Designing a minibinder against Rickettsia ecotin

The target was ecotin from Rickettsia, possibly a single domain of it, with this sequence: MQNLLSLFIIFFCLNTYSNPMPLGLELNKTTNIDLTKKYKIINKEPNYWQGYNYYIEPNEKTISKALVICNDFNVIEAVILKINIV

The starting minibinder was: MKVIIEVLYNRLIGDLGDEEEYRITVEVEKGKLVLRKVKDSDGEILELDDDQKDKILKSIKKEVEKFIQ

All structures and binding outcomes here were computed, and none was measured.

The first design made the substitution I5V in the binder's first strand, where isoleucine lay against target I83. It was predicted to bind better and became the best design so far. Valine touched target L81 as well as I83, so the shorter side chain may have let the strand settle more snugly.

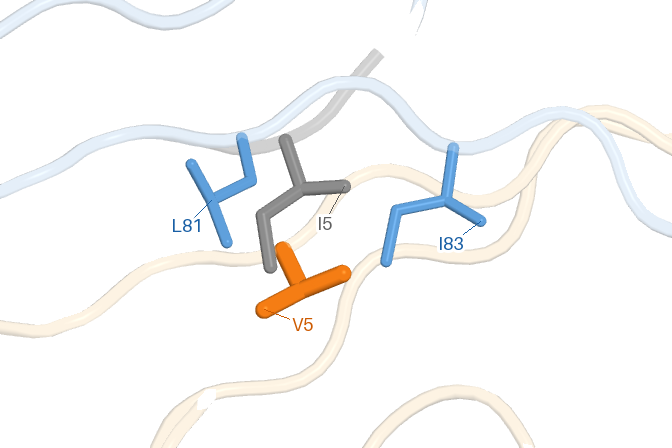
I5V beside target L81 and I83, with the old side chain gray, the new one orange and target residues blue. Dashes in these pictures mark polar contacts in a single prediction; only those that persist from model to model count as bonds in the text.

The next design combined L8S, Y9Q and V64W. Binder L8 made backbone hydrogen bonds with target I83 and I85 and touched N84, Y9 rested on I85, and V64, in the helix, grazed I83. Predicted binding was far worse. The binder adopted a different pose, with S8 bonded to target E77, Q9 lacking a steady partner and W64 against target L67, I69 and I80. Lost hydrophobic surface or the bulky tryptophan could have been responsible.

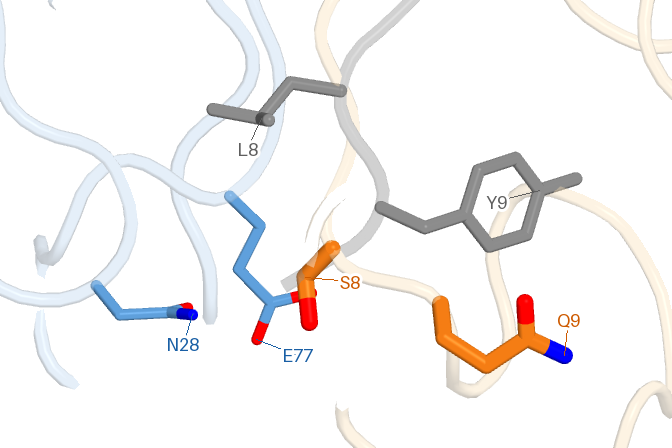
L8S and Y9Q with target N28 and E77, the old binder overlaid on the new pose.

M1F and L8M came next. The binder's M1 lay against target N19, P20, L27 and N28, while L8 paired with I83 and I85. This design was predicted to bind worse. M8 kept leucine's contacts and F1 added target E77, but binder V3 lost target P20 and binder F67 stopped packing against L23. The rigid ring may have nudged its neighbors out of place.

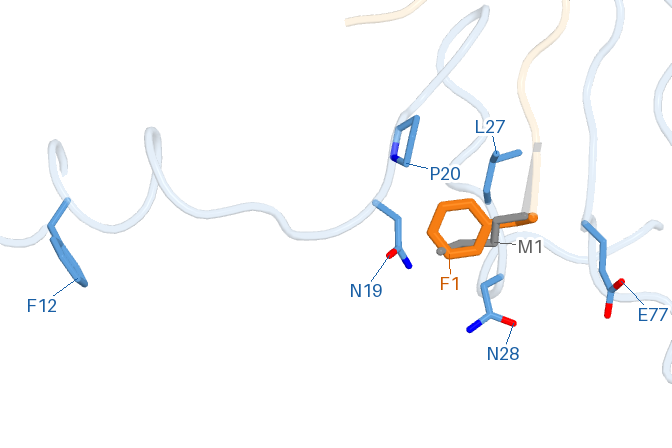
M1F among target F12, N19, P20, L27, N28 and E77.

F67M altered a helix residue that made a backbone hydrogen bond with target L23 and nestled among L23, E60, I63 and I83. The prediction was for far worse binding. Methionine retained only target I63, the pose shifted, and binder V5 lost target L81. The broad phenyl ring probably filled this site in a way a flexible chain could not.

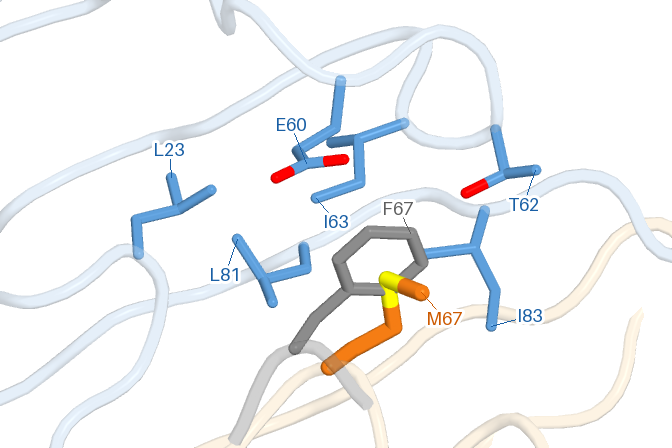
F67M with target L23, E60, T62, I63, L81 and I83.

V3Y replaced a strand valine tucked against target P20, P22 and L27. The design was predicted to bind worse. The binder sat differently, with tyrosine against target K82, suggesting that the ring did not fit valine's small hydrophobic niche.

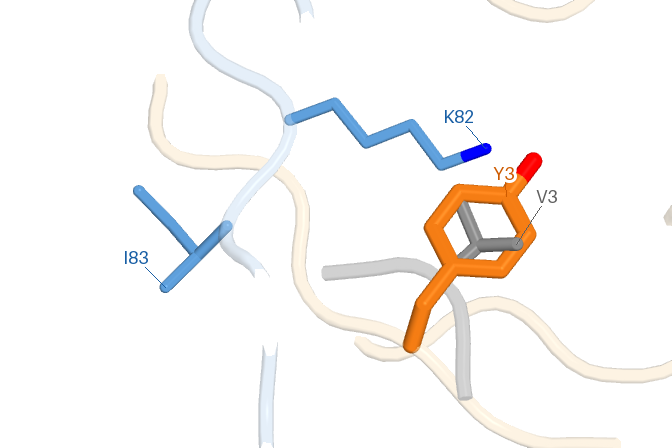
V3Y with target K82 and I83, the old binder overlaid on the new pose.

V7I, I60F and I68V were then made together. Binder V7 and I60 both leaned on target I85, and I68 brushed M21, P22 and L81. Predicted binding was better, and all three were carried forward. I7 still met target I85, F60 only skimmed it, and V68 kept the same light contacts. These contacts did not explain the gain.

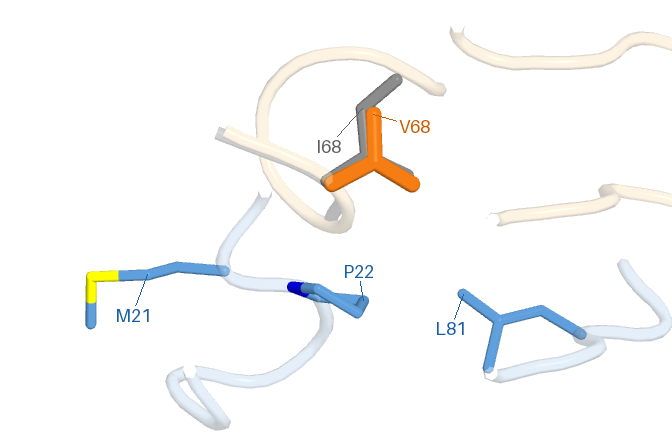
I68V near target M21, P22 and L81.

Another design changed three binder loop residues with N10F, K30N and Q69N. N10 made a backbone hydrogen bond with target I85, K30 touched Y17, and Q69 grazed M21. It was predicted to bind far worse. In a new pose, F10 lay against target L27 and N28 and bonded to E77, while N30 and N69 had no lasting contacts.

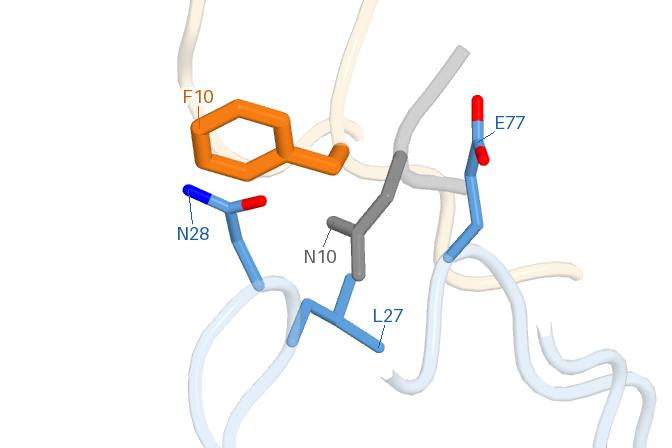
N10F with target L27, N28 and E77, the old binder overlaid on the new pose.

N10F was also tried alone, replacing the asparagine bonded to target I85. Predicted binding was again far worse, and F10 again moved to target L27, N28 and E77. This substitution was therefore enough to upset the pose, perhaps because a large hydrophobic ring suited the loop poorly or favored another patch.

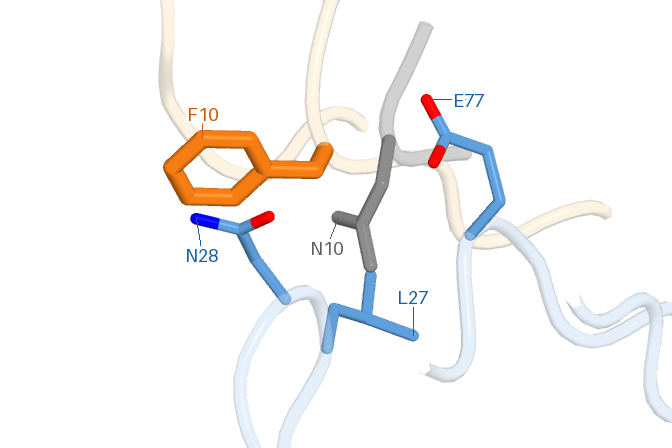
The single substitution N10F with target L27, N28 and E77, the old binder overlaid on the new pose.

R11A was paired with E63Y. Binder R11 touched target I85 and V86 and hydrogen bonded to the V86 backbone, while E63, in the helix, rested on I85. The pair was predicted to bind far worse. Y63 still reached target I85, but A11 had no steady contact and binder N10 lost its bond to I85. Shortening residue 11 may have loosened the loop, though crowding by tyrosine was also possible.

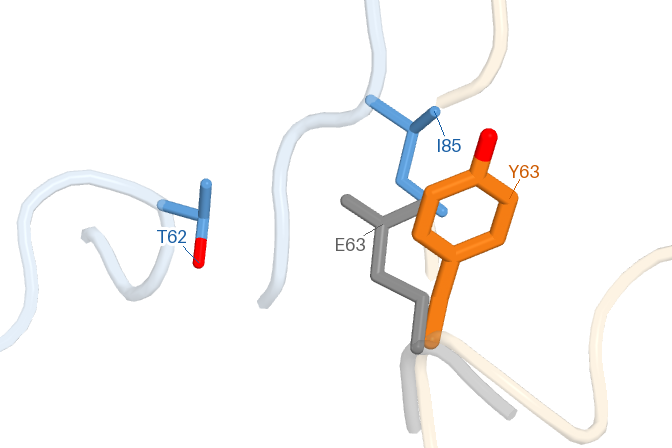
E63Y near target T62 and I85.

V64I, F67V and V68L all fell in the binder's helix. V64 grazed target I85, F67 bonded to L23 and packed against E60, I63 and I83, and V68 brushed M21, P22 and L81. Binding was predicted to be far worse. I64 had no steady partner, V67 met target I63 and L81 but lost the L23 bond, and L68 bonded to the M21 backbone. Binder I7 gained target I83, but V3 lost P20, N10 lost I85, and binder R23 approached the like-charged target K82. As with F67M, removing the ring was a plausible cause, though it was not isolated here.

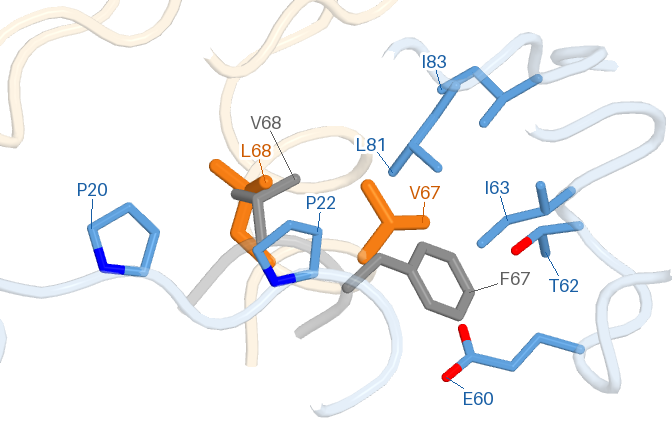
F67V and V68L with target P20, P22, E60, T62, I63, L81 and I83.

M1L and V3R changed the start of the binder, where M1 touched target N19, L27 and N28 and V3 touched P20, P22 and L27. Predicted binding was far worse, and no reliable pose emerged. A long, charged arginine was probably a poor match for valine's nonpolar niche, although leucine may have contributed.

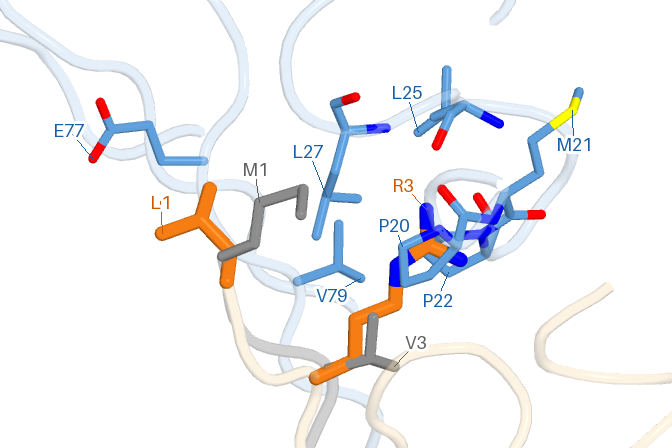
V3R and M1L overlaid on the earlier pose, with target P20, M21, P22, L25, L27, E77 and V79.

E6G came with V68W. Binder E6 made backbone hydrogen bonds with target L81 and I83 and a salt bridge with K82, while V68 lightly touched M21, P22 and L81. This design was predicted to bind far worse and could not be placed with confidence. Glycine may have destabilized the strand, or tryptophan may have crowded the helix.

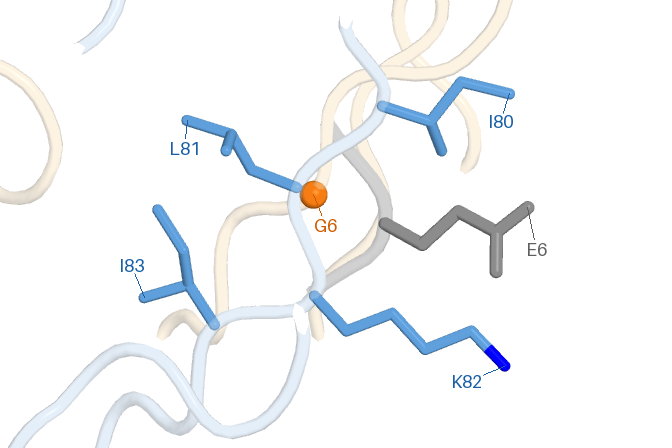
E6G overlaid on the earlier pose, with target I80, L81, K82 and I83.

L12S and F60I followed. Binder L12, in a loop, had no steady target contact, and F60 only skimmed target I85. The design was predicted to bind far better and became the best design so far. The restored I60 packed against target I85 again, while S12 remained free of steady contacts. Isoleucine may have fitted better than the ring, and serine may have suited an exposed loop, but their effects were not separated.

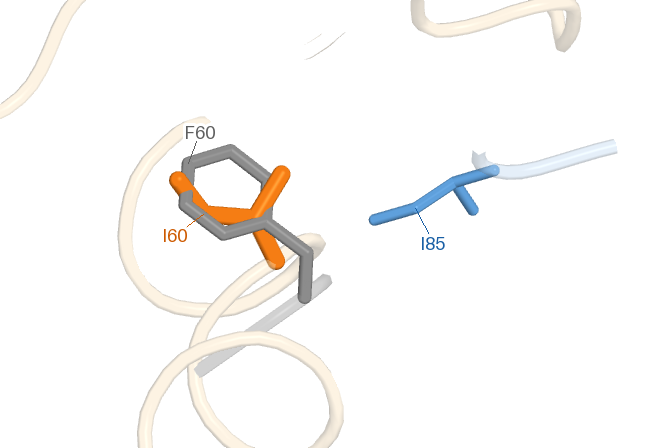
F60I beside target I85.

V3A was combined with V68I. Binder V3 sat against target P20, P22 and L27, and V68 brushed M21, P22 and L81. Predicted binding was far worse. A3 only grazed target P20, P22, L27 and V79, although I68 now pressed on P22 and binder V28 reached P20. Since earlier best designs had carried I68, an underfilled niche at position 3 seemed the likelier cause.

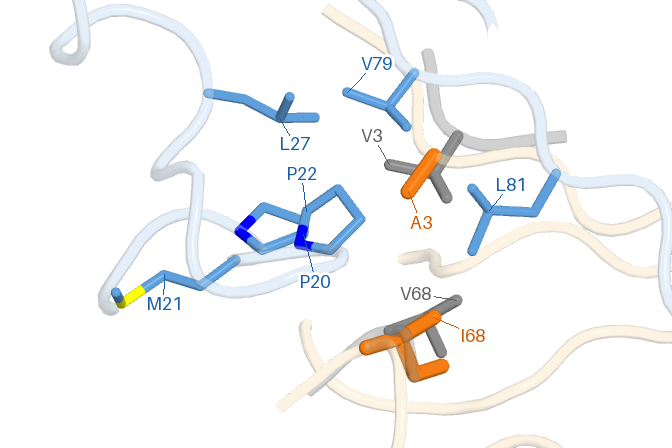
V3A and V68I with target P20, M21, P22, L27, V79 and L81.

E6F, F67Y and Q69H were tried together. Binder E6 paired with the backbone of target L81 and I83, F67 bonded to L23 and lay against L23, E60 and I63, and Q69 grazed M21. The design was predicted to bind far worse, with no dependable pose. Tyrosine's hydroxyl may have been hard to accommodate, but the other substitutions could also have been responsible.

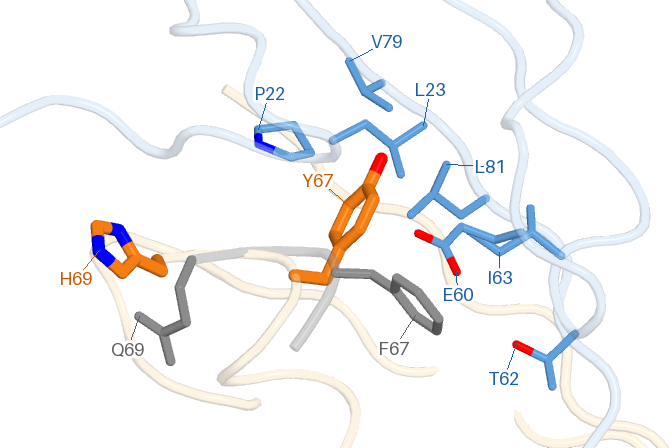
F67Y and Q69H overlaid on the earlier pose, with target P22, L23, E60, T62, I63, V79 and L81.

N10D and R11K altered the binder loop, where N10 bonded to target I85 and R11 touched V86 and bonded to its backbone. Predicted binding was about the same, and the substitutions were not kept. D10 preserved the bond to target I85, and K11 touched V86 without the hydrogen bond. Similar size and polarity probably kept the loop in place.

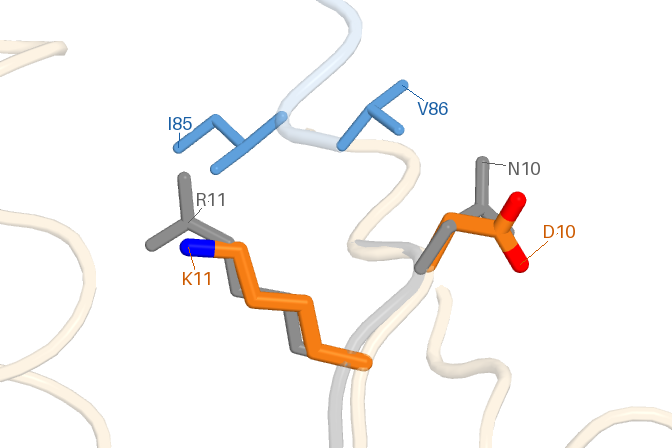
R11K and N10D beside target I85 and V86.

The best design overall carried I5V, V7I, L12S and I68V and was predicted to bind far better than the start, with a confidently modelled interface. Its sequence was: MKVIVEILYNRSIGDLGDEEEYRITVEVEKGKLVLRKVKDSDGEILELDDDQKDKILKSIKKEVEKFVQ

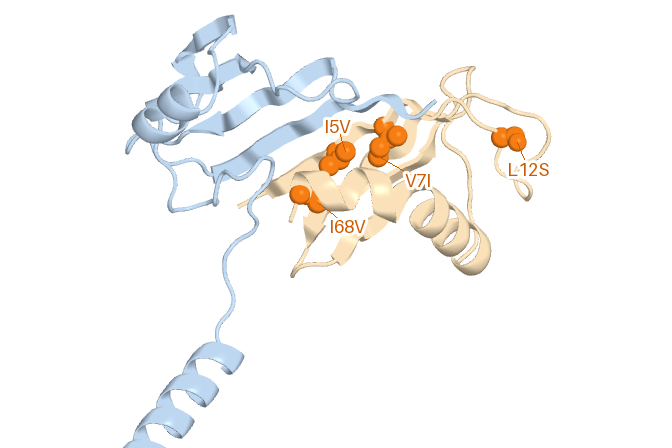
The final complex, with the target pale blue, the binder pale orange and side chains that differ from the start as orange spheres.

For this target, the predictions favor a binder strand whose residues 2, 4, 6 and 8 pair with the target backbone from E77 to I85, with loop residue 10 extending the pairing. They favor compact, branched hydrophobic side chains on the binder: valine at 3 against target P20, P22 and L27, valine at 5 against L81 and I83, and, less certainly, isoleucine at 7 and 60 against I85. Phenylalanine at binder position 67 appears to anchor the helix against target L23, E60 and I63. The loop seems to suit a small polar residue at 10 and a long basic one at 11, reaching target V86. The predictions argue against a bulky ring at binder position 3 or 10 and against replacing F67. With weaker evidence, from combined substitutions, they also argue against alanine or arginine at 3, glycine in the paired strand and tryptophan at 64 or 68.